# Heavy- and light-chain substitutions at a riboflavin kinase interface

The target was riboflavin kinase from a member of the Microgenomates group, possibly one domain of it.

Target sequence: MKIMNNEWFTSVVRYGSKDGTKHLYPTVNLDPLVLPKNLKRGVYASWVRVNGITYPGAAYFGPRIIKEESFDVLEIYILDFSAKIYGEKIDFKLEQFIRGVMDFTDFSKLKEQITADVLNIQRVLHVQIKD

Starting antibody, heavy-chain and light-chain variable domains: VH: EVQLQESGPSLVKPSQTLSLTCSVTGDSITSDSWSWIRKFPGNKLEYMGYILSSGSTYYHPSLKSRISITRDTSKNQYYLQLNSVTTEDTATYYCARLTYDYWGQGTSVTVSS VL: DIVLTQSPATLSVTPGDSVSLSCRASQSVSDNLHWYQQKSHESPRLLIKYASTLASGIPSRFSGSGSGTDFTLSINSVETEDFGMYFCQQNLYRTLTFGGGTKLEIK

Co-folded model of the target and the binder:
């Protein structure tokens, strides 16, 4: 299903993002408060605009369950992208909901699911990323 | 007002290195991302590569083995280096902000013996 | 590389005519397609960004439409200042590419 509100959001990439899923996938951390409070938590296929170029992205909005945190985070793995952009303003759009929040007891299972999400996101966005 | 100006030689011999400078005023080169583009005889535009605000670079795969884009933040300039040129590198070279809203005037470069 | 094919290569018109220029991408670029004008001895000028958004300072007689692979730049009532080259360009995550251009010339 491709139904999102078609809205682009602007956020500043947070400094000091060495935690969480960065060891599994390099993500940027964003302020979740730019999103509507009622937005369904989970993984989204997304588009990210950085300095005039649009990239596919895997966005996660929801609690960091493995860290036993109850507040929402917003993290995006920007596909085909490796530059450090801390403090830069980016735009992003949530294109399609992929799945809801899932509980994981170890990073191995989390990594497997994120890998599957990324493949599904590429299919949904009609993109192909070379490994 | 952002302004870009290319400078460098108008004639380069085959097998030499083409070196161009883009001087930027009205914006800091570390706050935006910057590109090099060339236009061949016959009006074909080719995007050569760019340098991000972070300093990271990307190069067109066809040029990757011989292109380099660098910058000097103290002079507010960024540079193109194209090694091992041939007559097929004869073109007008442009610098432009990566959002493409500001372009230099272009500099014509001929590669000839 | 994503190849952008522009047609026609040349379009001869009289001022006051309305025209459409085509750009076709070899694979979907979603809305990441932009249009530029380049007049003789000038630098390219951004007209349309993201398929349909008019760039700042561009007259409303210019418009863009399309998504995915098929895009159109329309000029309603061509003015004498509009003659020149028109290029499409895509900025989707990979090597950025330009189309081959359409020359708009006076008949």
């Amino acid at each position: 299903m491709k139904i999102m509100n078609n809205e682009w959001f602007t956020s500043v990439v947070r400094y000091g993002s060495k935690d969480g899923t960065k060891h599994l996938y390099p993500t940027v951390n964003l302020d979740p408060l730019v999103l509507p409070k009622n937005l369904k938590r989970g993984v989204y296929a997304s588009w990210v605009r950085v300095n005039g170029i649009t990239y596919p992205g895997a966005a996660y909005f929801g609690p960091r369950i493995i860290k036993e945190e109850s507040f929402d985070v917003l993290e995006i793995y920007i596909l085909d992208f490796s530059a450090k952009i801390y403090g830069e303003k980016i735009d992003f759009k949530l294109e399609q909901f992929i799945r809801g929040v899932m509980d994981f007891t170890d990073f191995s299972k989390l990594k497997e699911q994120i890998t599957a999400d990324v493949l599904n996101i590429q299919r949904v966005l009609h993109v192909q990323i070379k490994d | 007002e952002v302004q870009l100006q290319e400078s460098g030689p108008s004639l380069v011999k085959p097998s030499q290195t083409l070196s161009l400078t883009c001087s930027v005023t009205g914006d800091s080169i570390t706050s935006d991302s910057w590109s090099w583009i060339r236009k061949f005889p016959g009006n074909k535009l080719e995007y050569m590569g760019y340098i991000l605000s972070s300093g990271s670079t990307y190069y067109h795969p066809s040029l990757k083995s011989r292109i380099s884009i660098t910058r000097d933040t103290s002079k507010n300039q960024y540079y193109l280096q194209l090694n091992s040129v041939t007559t097929e590198d004869t073109a007008t070279y442009y610098c432009a902000r990566l959002t493409y809203d500001y372009w230099g005037q272009g500099t014509s470069v001929t590669v000839s013996s | 590389d994503i190849v952008l094919t522009q047609s026609p290569a040349t379009l001869s018109v009289t001022p006051g005519d309305s025209v459409s220029l085509s750009c076709r991408a070899s694979q979907s670029v979603s809305d990441n397609l932009h249009w530029y004008q380049q007049k003789s001895h000038e630098s390219p000028r951004l007209l349309i960004k993201y398929a349909s958004t008019l760039a700042s300072g561009i007259p409303s007689r210019f418009s863009g439409s399309g998504s995915g692979t098929d895009f159109t730049l329309s000029i309603n009532s061509v003015e004498t200042e509009d003659f020149g080259m028109y290029f499409c360009q895509q900025n989707l995550y990979r090597t950025l590419t330009f189309g081959g251009g359409t020359k708009l010339e006076i008949k």

Every structure and outcome below was computed, not measured, so real binding may differ from these predictions. Residues are numbered sequentially along each chain.

## Heavy-chain Tyr50 and Leu98, light-chain Tyr50 and Arg94

Trial 1 combined heavy-chain Y50D with light-chain L96G. Heavy-chain Tyr50, in CDR-H2, and light-chain Leu96, in CDR-L3, both lay against target Ile53. The pair ranked far worse than the starting design, which was kept. The model no longer placed the antibody reliably, so no new contacts could be read. A likely reason is that a charged residue and a glycine offered little to a hydrophobic isoleucine, though the two effects cannot be separated.

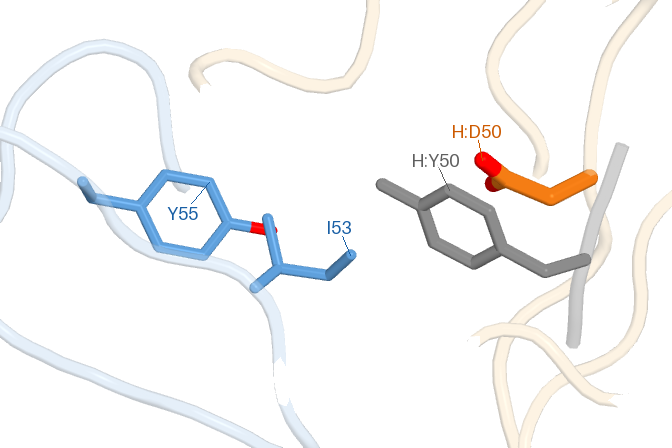
Heavy-chain Y50D near target Ile53 and Tyr55, with the old side chain in gray, the new one in orange and the target's residues in blue. Here and below, any dashes link polar atoms that lie close in one sampled model; a bond that most other predictions lack is treated as absent in the text.

Trial 2 joined heavy-chain L98F to light-chain Y50F + L92N. Heavy-chain Leu98, in CDR-H3, touched target Asn51 and Ile53. Light-chain Tyr50, in CDR-L2, rested on Arg49, and light-chain Leu92, in CDR-L3, covered Trp47 and Thr54. Computed binding went down by a large margin, and the starting design stayed in place. Again the binding arrangement was too uncertain to interpret. Polar asparagine was probably a poor replacement for leucine beside Trp47, but the blame could lie with any of the three.

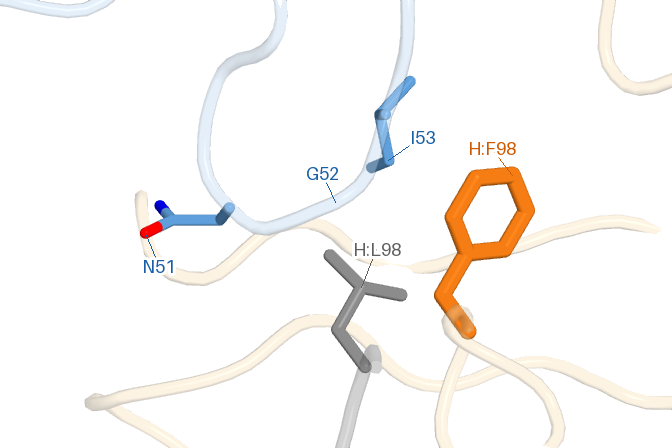
Heavy-chain L98F near target Asn51, Gly52 and Ile53.

Trial 3 changed only the light-chain, with S30M + Y50E + R94T. Ser30, in CDR-L1, sat against target Trp47, Tyr50 lay on Arg49, and the side chain of Arg94 hydrogen-bonded to the backbone of Gln128. This combination was predicted to impair binding severely and was not carried forward. No dependable placement emerged. Threonine is shorter than arginine and uncharged, so losing Arg94's reach may have mattered. The contacts do not show how much each substitution contributed.

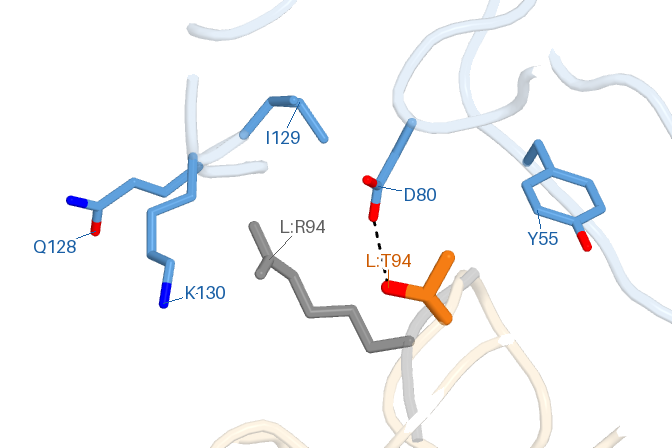
Light-chain R94T near target Tyr55, Asp80, Gln128, Ile129 and Lys130.

## Heavy-chain position 54 and the light-chain CDR-L3 loop

Trial 4 paired heavy-chain S54T with light-chain N91L. Heavy-chain Ser54, in CDR-H2, made only marginal contact with target Lys84 and Glu88. Light-chain Asn91 hydrogen-bonded through its side chain to the backbone of Gly52, while its own backbone paired with that of Thr54. The pair ranked better than the starting design and became the best design so far.

Thr54 now hydrogen-bonded to the backbone of Lys84 and lay against that residue. Leu91 gave up the Gly52 bond but kept the backbone pairing. Elsewhere, heavy-chain Tyr50 gained a hydrogen bond to Tyr55, heavy-chain Ser56 met Ala83, and light-chain Tyr50 bonded to the backbone of Gly52. Threonine's extra methyl group may have helped fill the space by Lys84, but the gain belongs to the pair.

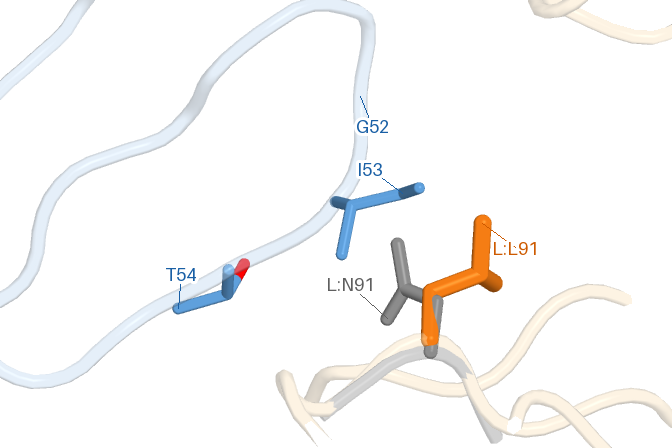
Light-chain N91L near target Gly52, Ile53 and Thr54.

Trial 5 applied light-chain L91N + Y93L + L96Q, returning position 91 to asparagine. Leu91 held only its backbone pairing with target Thr54. Tyr93 made the same kind of pairing and also covered Tyr55, Pro56, Asp80, Val127 and Ile129, while Leu96 touched Ile53. Computed binding went up, and the triple substitution was carried forward.

Asn91 recovered its bond to the backbone of Gly52. Leu93 lost Tyr55 but retained its other contacts, and Gln96 still touched Ile53. Light-chain Gln27 gained a hydrogen bond to the backbone of Gln128, whereas heavy-chain Leu98 lost Asn51. Leucine is hydrophobic enough to suit Pro56, Val127 and Ile129, which may explain why the aromatic ring was dispensable. Which substitution drove the gain is unresolved.

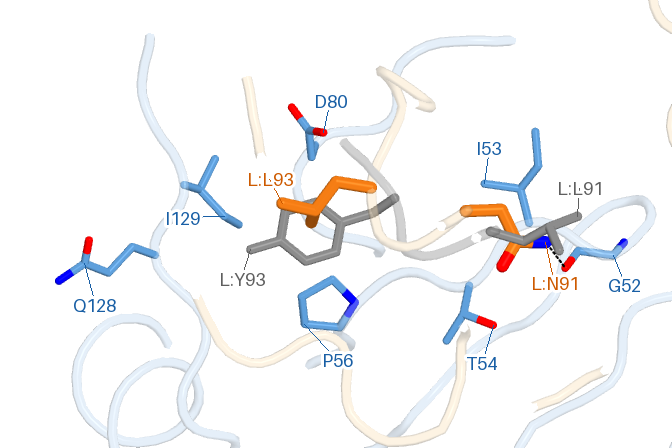
Light-chain L91N and Y93L near target Gly52, Ile53, Thr54, Pro56, Asp80, Gln128 and Ile129.

Trial 6 tested light-chain A55L + L93Y + R94N. Ala55, in CDR-L2, had no lasting target contact. Leu93 filled the position just described, and Arg94 now formed a salt bridge with target Asp80, alongside a hydrogen bond from its own backbone. The trio ranked far lower, leaving the best design so far unchanged.

Tyr93 kept Pro56, Val127 and Ile129 but no longer touched Asp80. Asn94 hydrogen-bonded to Tyr55 and to the backbone of Asp80, and Gln27 lost its bond to Gln128. Neutral asparagine cannot replace arginine's charge opposite Asp80, a plausible cause of at least part of the decline.

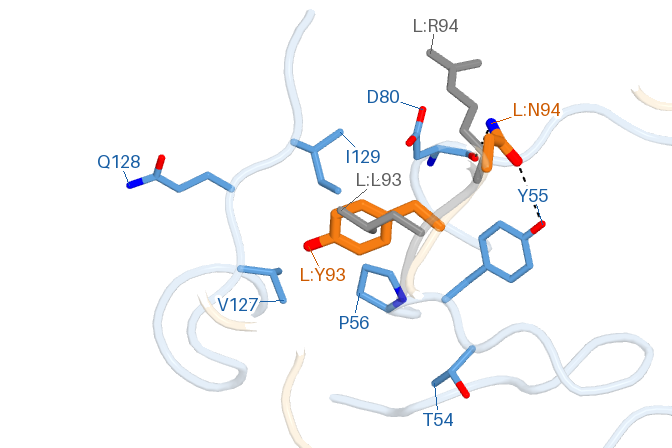
Light-chain L93Y and R94N near target Thr54, Tyr55, Pro56, Asp80, Val127, Gln128 and Ile129.

## Light-chain CDR-L1 and heavy-chain Ser53

Trial 7 introduced light-chain S28H + S30Y in CDR-L1. Ser28 touched target His126, and Ser30 touched Trp47. Together the substitutions were expected to hurt binding, and neither was kept. His28 lost its steady contact. Tyr30 stayed on Trp47 and added Leu125, including a hydrogen bond to its backbone. However, light-chain Gln27 lost its bond to Gln128 and Leu93 lost Val127. The larger side chains may have disturbed these neighbors, outweighing what Tyr30 gained.

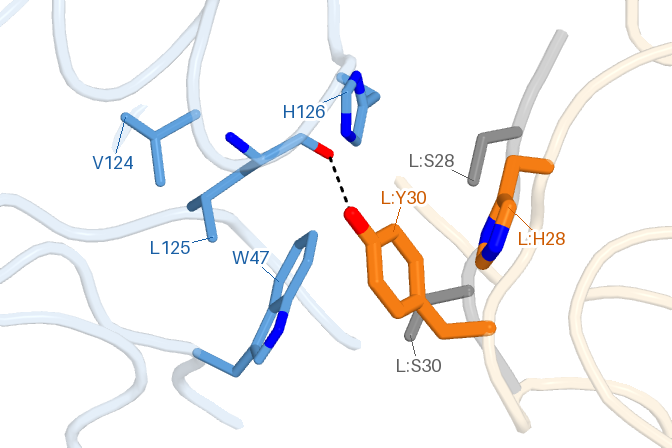
Light-chain S28H and S30Y near target Trp47, Val124, Leu125 and His126.

Trial 8 combined heavy-chain S53G with light-chain Q27L. Heavy-chain Ser53, in CDR-H2, hydrogen-bonded to target Glu88, and light-chain Gln27 bonded to the backbone of Gln128 while resting on that residue. The result ranked far worse, so the previous best remained. Gly53 hardly met Glu88, Leu27 had no steady contact, and Leu93 again lost Val127. Both replacements lacked a polar side chain where one had been bonding, which probably weakened the modelled interface.

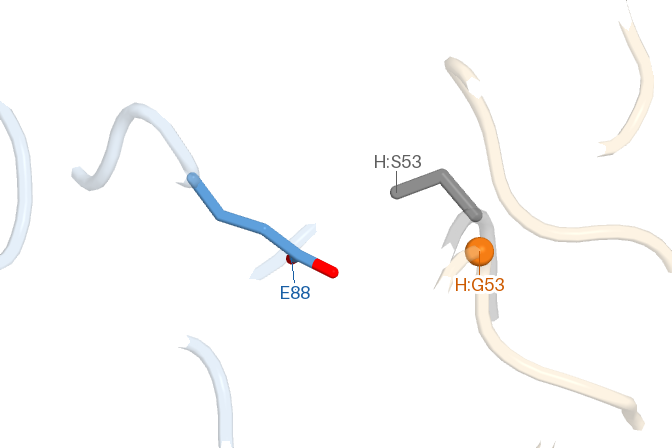
Heavy-chain S53G near target Glu88.

Trial 9 paired heavy-chain S53K with light-chain N32S. Heavy-chain Ser53 still bonded to target Glu88, while light-chain Asn32, in CDR-L1, hydrogen-bonded to Arg49 and Thr54 and lay against Thr54. The prediction was again worse, and the best design so far stood. Lys53 rested on Glu88, but no salt bridge appeared despite the opposite charges. Ser32 kept only the hydrogen bond to Thr54. Serine's shorter side chain may have been unable to serve both partners.

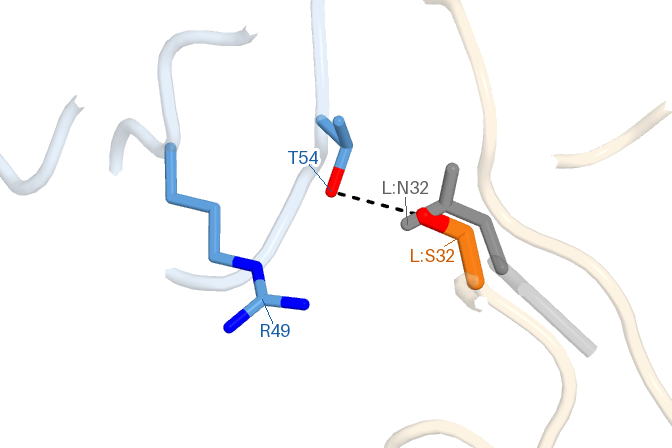
Light-chain N32S near target Arg49 and Thr54.

## Heavy-chain Thr54 and light-chain Tyr50, Asp31 and Leu93

Trial 10 joined heavy-chain T54R to light-chain Y50Q + L93K. Heavy-chain Thr54 hydrogen-bonded to the backbone of target Lys84 and touched Glu88. Light-chain Tyr50 covered Arg49 and bonded to the backbone of Gly52, while Leu93 sat among Pro56, Asp80, Val127 and Ile129. Computed binding dropped sharply, and the trio was set aside. The predicted placement lost its reliability. Charged lysine probably fitted poorly among Pro56, Val127 and Ile129, even with Asp80 nearby, though the other two substitutions may also have contributed.

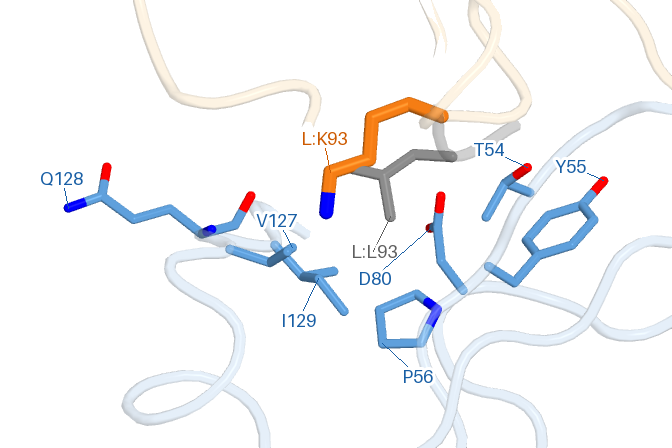
Light-chain L93K laid onto the earlier design's pose, near target Thr54, Tyr55, Pro56, Asp80, Val127, Gln128 and Ile129.

Trial 11 made light-chain D31W + Y50M. Asp31, in CDR-L1, formed a salt bridge with target Arg49, and Tyr50 also lay on Arg49 while bonding to the backbone of Gly52. The double substitution was predicted to impair binding greatly, so the design before it was retained. The model could not settle on a trustworthy arrangement. Both new residues were uncharged, and losing the negative charge opposite Arg49 is a reasonable explanation.

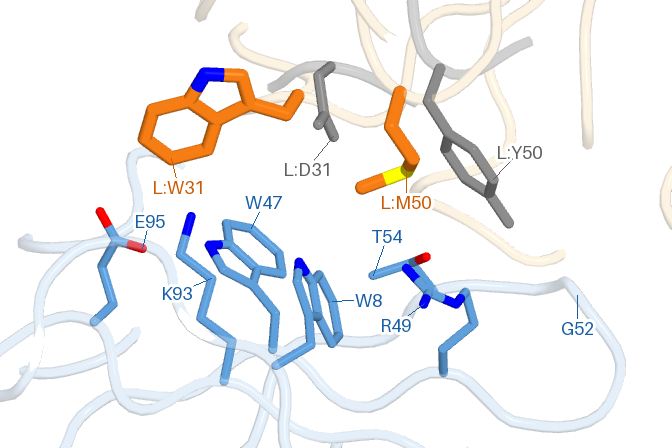
Light-chain D31W and Y50M near target Trp8, Trp47, Arg49, Gly52, Thr54, Lys93 and Glu95.

## Light-chain position 91 and its neighbors

Trial 12 tried light-chain S30A + N91L. Ser30 touched target Trp47. Asn91 bonded through its side chain to the backbone of Gly52 and through its own backbone to Thr54. The pair ranked higher and became the best design so far.

Ala30 barely reached Trp47. Leu91 traded the Gly52 bond for contact with Ile53, keeping its backbone pairing. Heavy-chain Leu98 regained Asn51, and light-chain Tyr50 now also rested on Gly52. A hydrophobic match between Leu91 and Ile53 may account for some of the improvement, but S30A was not tested separately.

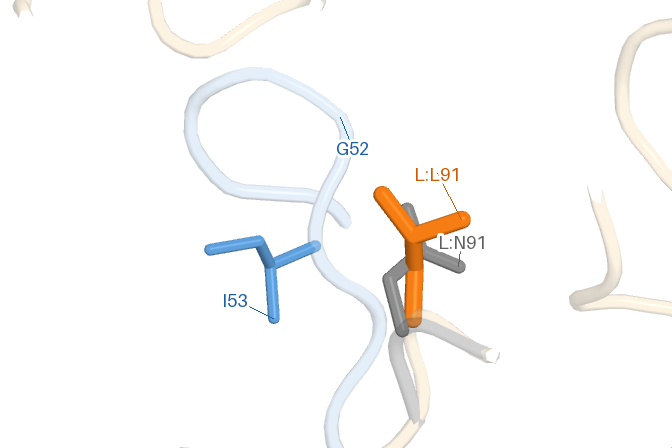
Light-chain N91L near target Gly52 and Ile53.

Trial 13 combined heavy-chain T99G with light-chain L92Y. Heavy-chain Thr99, in CDR-H3, only grazed target Asn51, while light-chain Leu92 covered Trp47 and Thr54. This version ranked far lower and was not adopted. Gly99 grazed Asn51 much as before. Tyr92 kept Trp47 but lost Thr54, Gln27 lost its bond to Gln128, and Leu93 lost Asp80. Tyrosine's bulk may have displaced neighboring contacts, though an effect of glycine on the loop itself cannot be excluded.

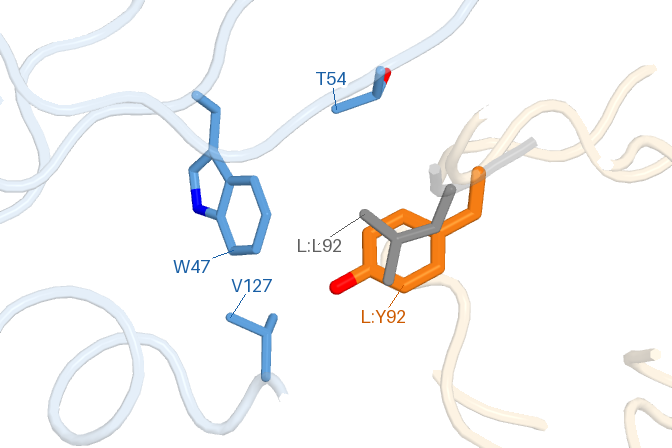
Light-chain L92Y near target Trp47, Thr54 and Val127.

Trial 14 assembled light-chain N32Y + L91N + R94N. Asn32 bonded to target Arg49 and Thr54, Leu91 touched Ile53, and Arg94 held its salt bridge with Asp80. The outcome was much worse, and the best design so far was untouched. No firm placement was found. Losing Arg94's charge is a plausible contributor. Asn91 had been accommodated earlier, so it seems a less likely sole cause.

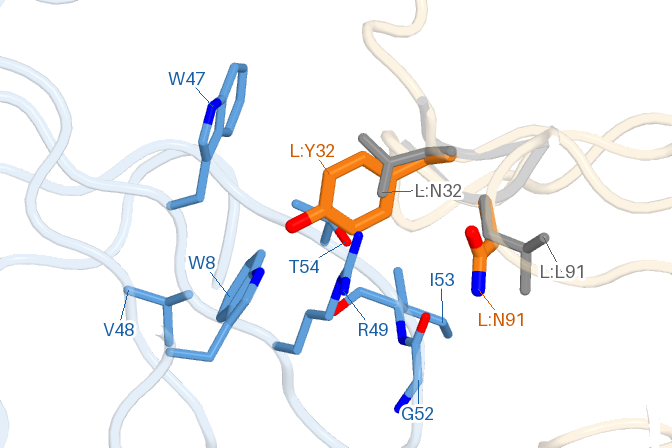
Light-chain N32Y and L91N laid onto the earlier design's pose, near target Trp8, Trp47, Val48, Arg49, Gly52, Ile53 and Thr54.

Trial 15 paired heavy-chain T99G with light-chain N32I. Heavy-chain Thr99 still only grazed target Asn51, whereas light-chain Asn32 hydrogen-bonded to Arg49 and Thr54. Computed binding fell far below that of the best design so far, which was kept. The interface could not be modelled with confidence. Isoleucine's side chain cannot form hydrogen bonds, so it could not replace asparagine's links; the part played by T99G remains unclear.

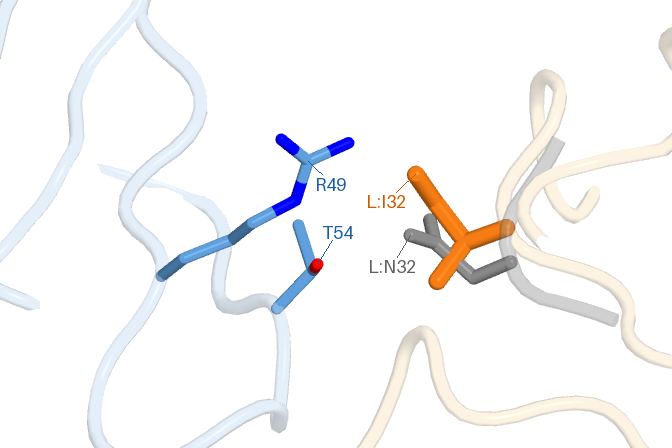
Light-chain N32I near target Arg49 and Thr54.

Trial 16 put heavy-chain S53I together with light-chain L91F. Heavy-chain Ser53 hydrogen-bonded to target Glu88, and light-chain Leu91 touched Ile53 beside its backbone pairing with Thr54. The combination was expected to hurt binding badly and went no further. Ile53 of the heavy-chain touched Glu88 without a hydrogen bond. Phe91 kept the backbone pairing but lost target Ile53, and light-chain Tyr50 lost Gly52 entirely. The larger phenylalanine may have fitted less well than leucine.

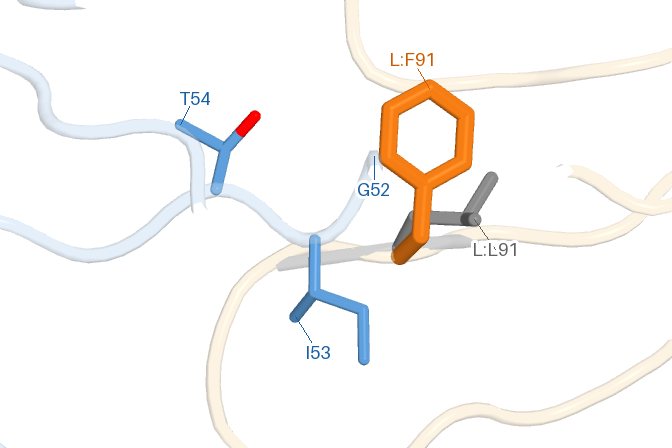
Light-chain L91F near target Gly52, Ile53 and Thr54.

Trial 17 applied light-chain L91Q + L93I. Leu91 touched target Ile53, while Leu93 lay against Pro56, Asp80, Val127 and Ile129; both also paired with Thr54 through their backbones. The double substitution ranked far worse and was rejected. Its placement was not dependable. Polar glutamine may have suited Ile53 less well, but isoleucine is as hydrophobic as leucine, so the contacts do not explain the size of the fall.

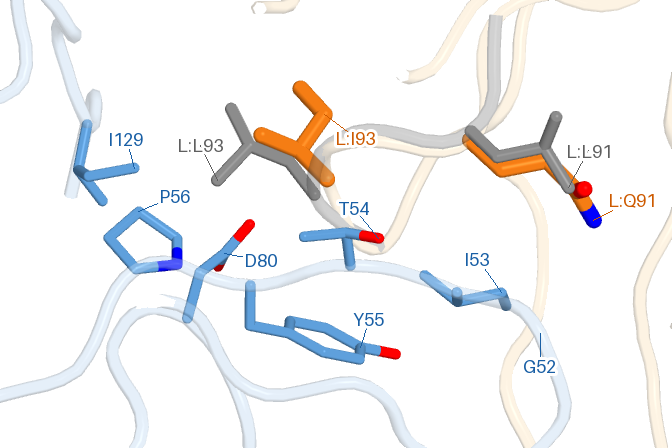
Light-chain L91Q and L93I near target Gly52, Ile53, Thr54, Tyr55, Pro56, Asp80 and Ile129.

## The final complex

The best design overall was the one from trial 12. It carried heavy-chain S54T and light-chain S30A + N91L + Y93L + L96Q relative to the start, and was predicted to bind far better, with a confidently modelled interface.

Final antibody, heavy-chain and light-chain variable domains: VH: EVQLQESGPSLVKPSQTLSLTCSVTGDSITSDSWSWIRKFPGNKLEYMGYILSTGSTYYHPSLKSRISITRDTSKNQYYLQLNSVTTEDTATYYCARLTYDYWGQGTSVTVSS VL: DIVLTQSPATLSVTPGDSVSLSCRASQSVADNLHWYQQKSHESPRLLIKYASTLASGIPSRFSGSGSGTDFTLSINSVETEDFGMYFCQQLLLRTQTFGGGTKLEIK

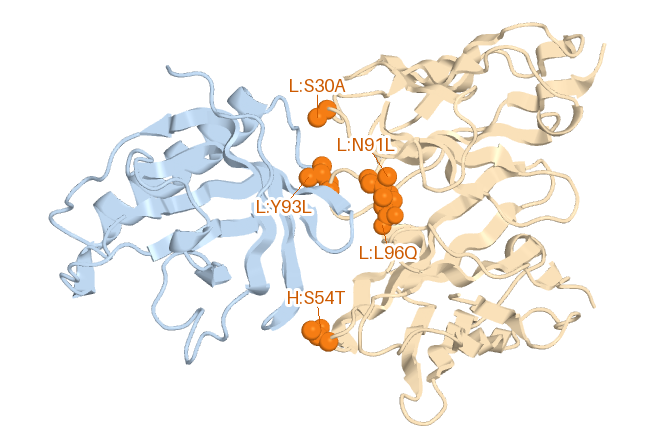
The whole final complex, with the target in pale blue, the binder in pale orange and the side chains that differ from the start as orange spheres.

## What this target wants from a binder

The predictions favored a light-chain-centered interface with charges matched at two points: Asp31 opposite target Arg49, and Arg94 opposite Asp80. Every replacement tried at either position ranked far worse, though always alongside other substitutions. Asn32 suited Arg49 and Thr54 through hydrogen bonds; serine, tyrosine and isoleucine all appeared in weaker predictions. Light-chain Tyr50 was likewise best left alone.

Hydrophobic side chains were favored at light-chain positions 91, 92 and 93, with leucine at all three in the final design. Position 91 also accommodated asparagine, and position 93 tyrosine, so neither demanded leucine absolutely. Light-chain position 96 accepted leucine or glutamine against Ile53, whereas glycine appeared only in a failed pair.

On the heavy-chain, the predictions favored a small hydroxyl-bearing residue at positions 53 and 54: serine by Glu88 and threonine by Lys84. Tyr50 and Leu98 were best retained near Ile53. The combinations to avoid removed matched charges, put lysine at light-chain position 93, or enlarged CDR-L1 at positions 28 and 30. Because most substitutions were tested together, these remain preferences rather than proven single-residue rules.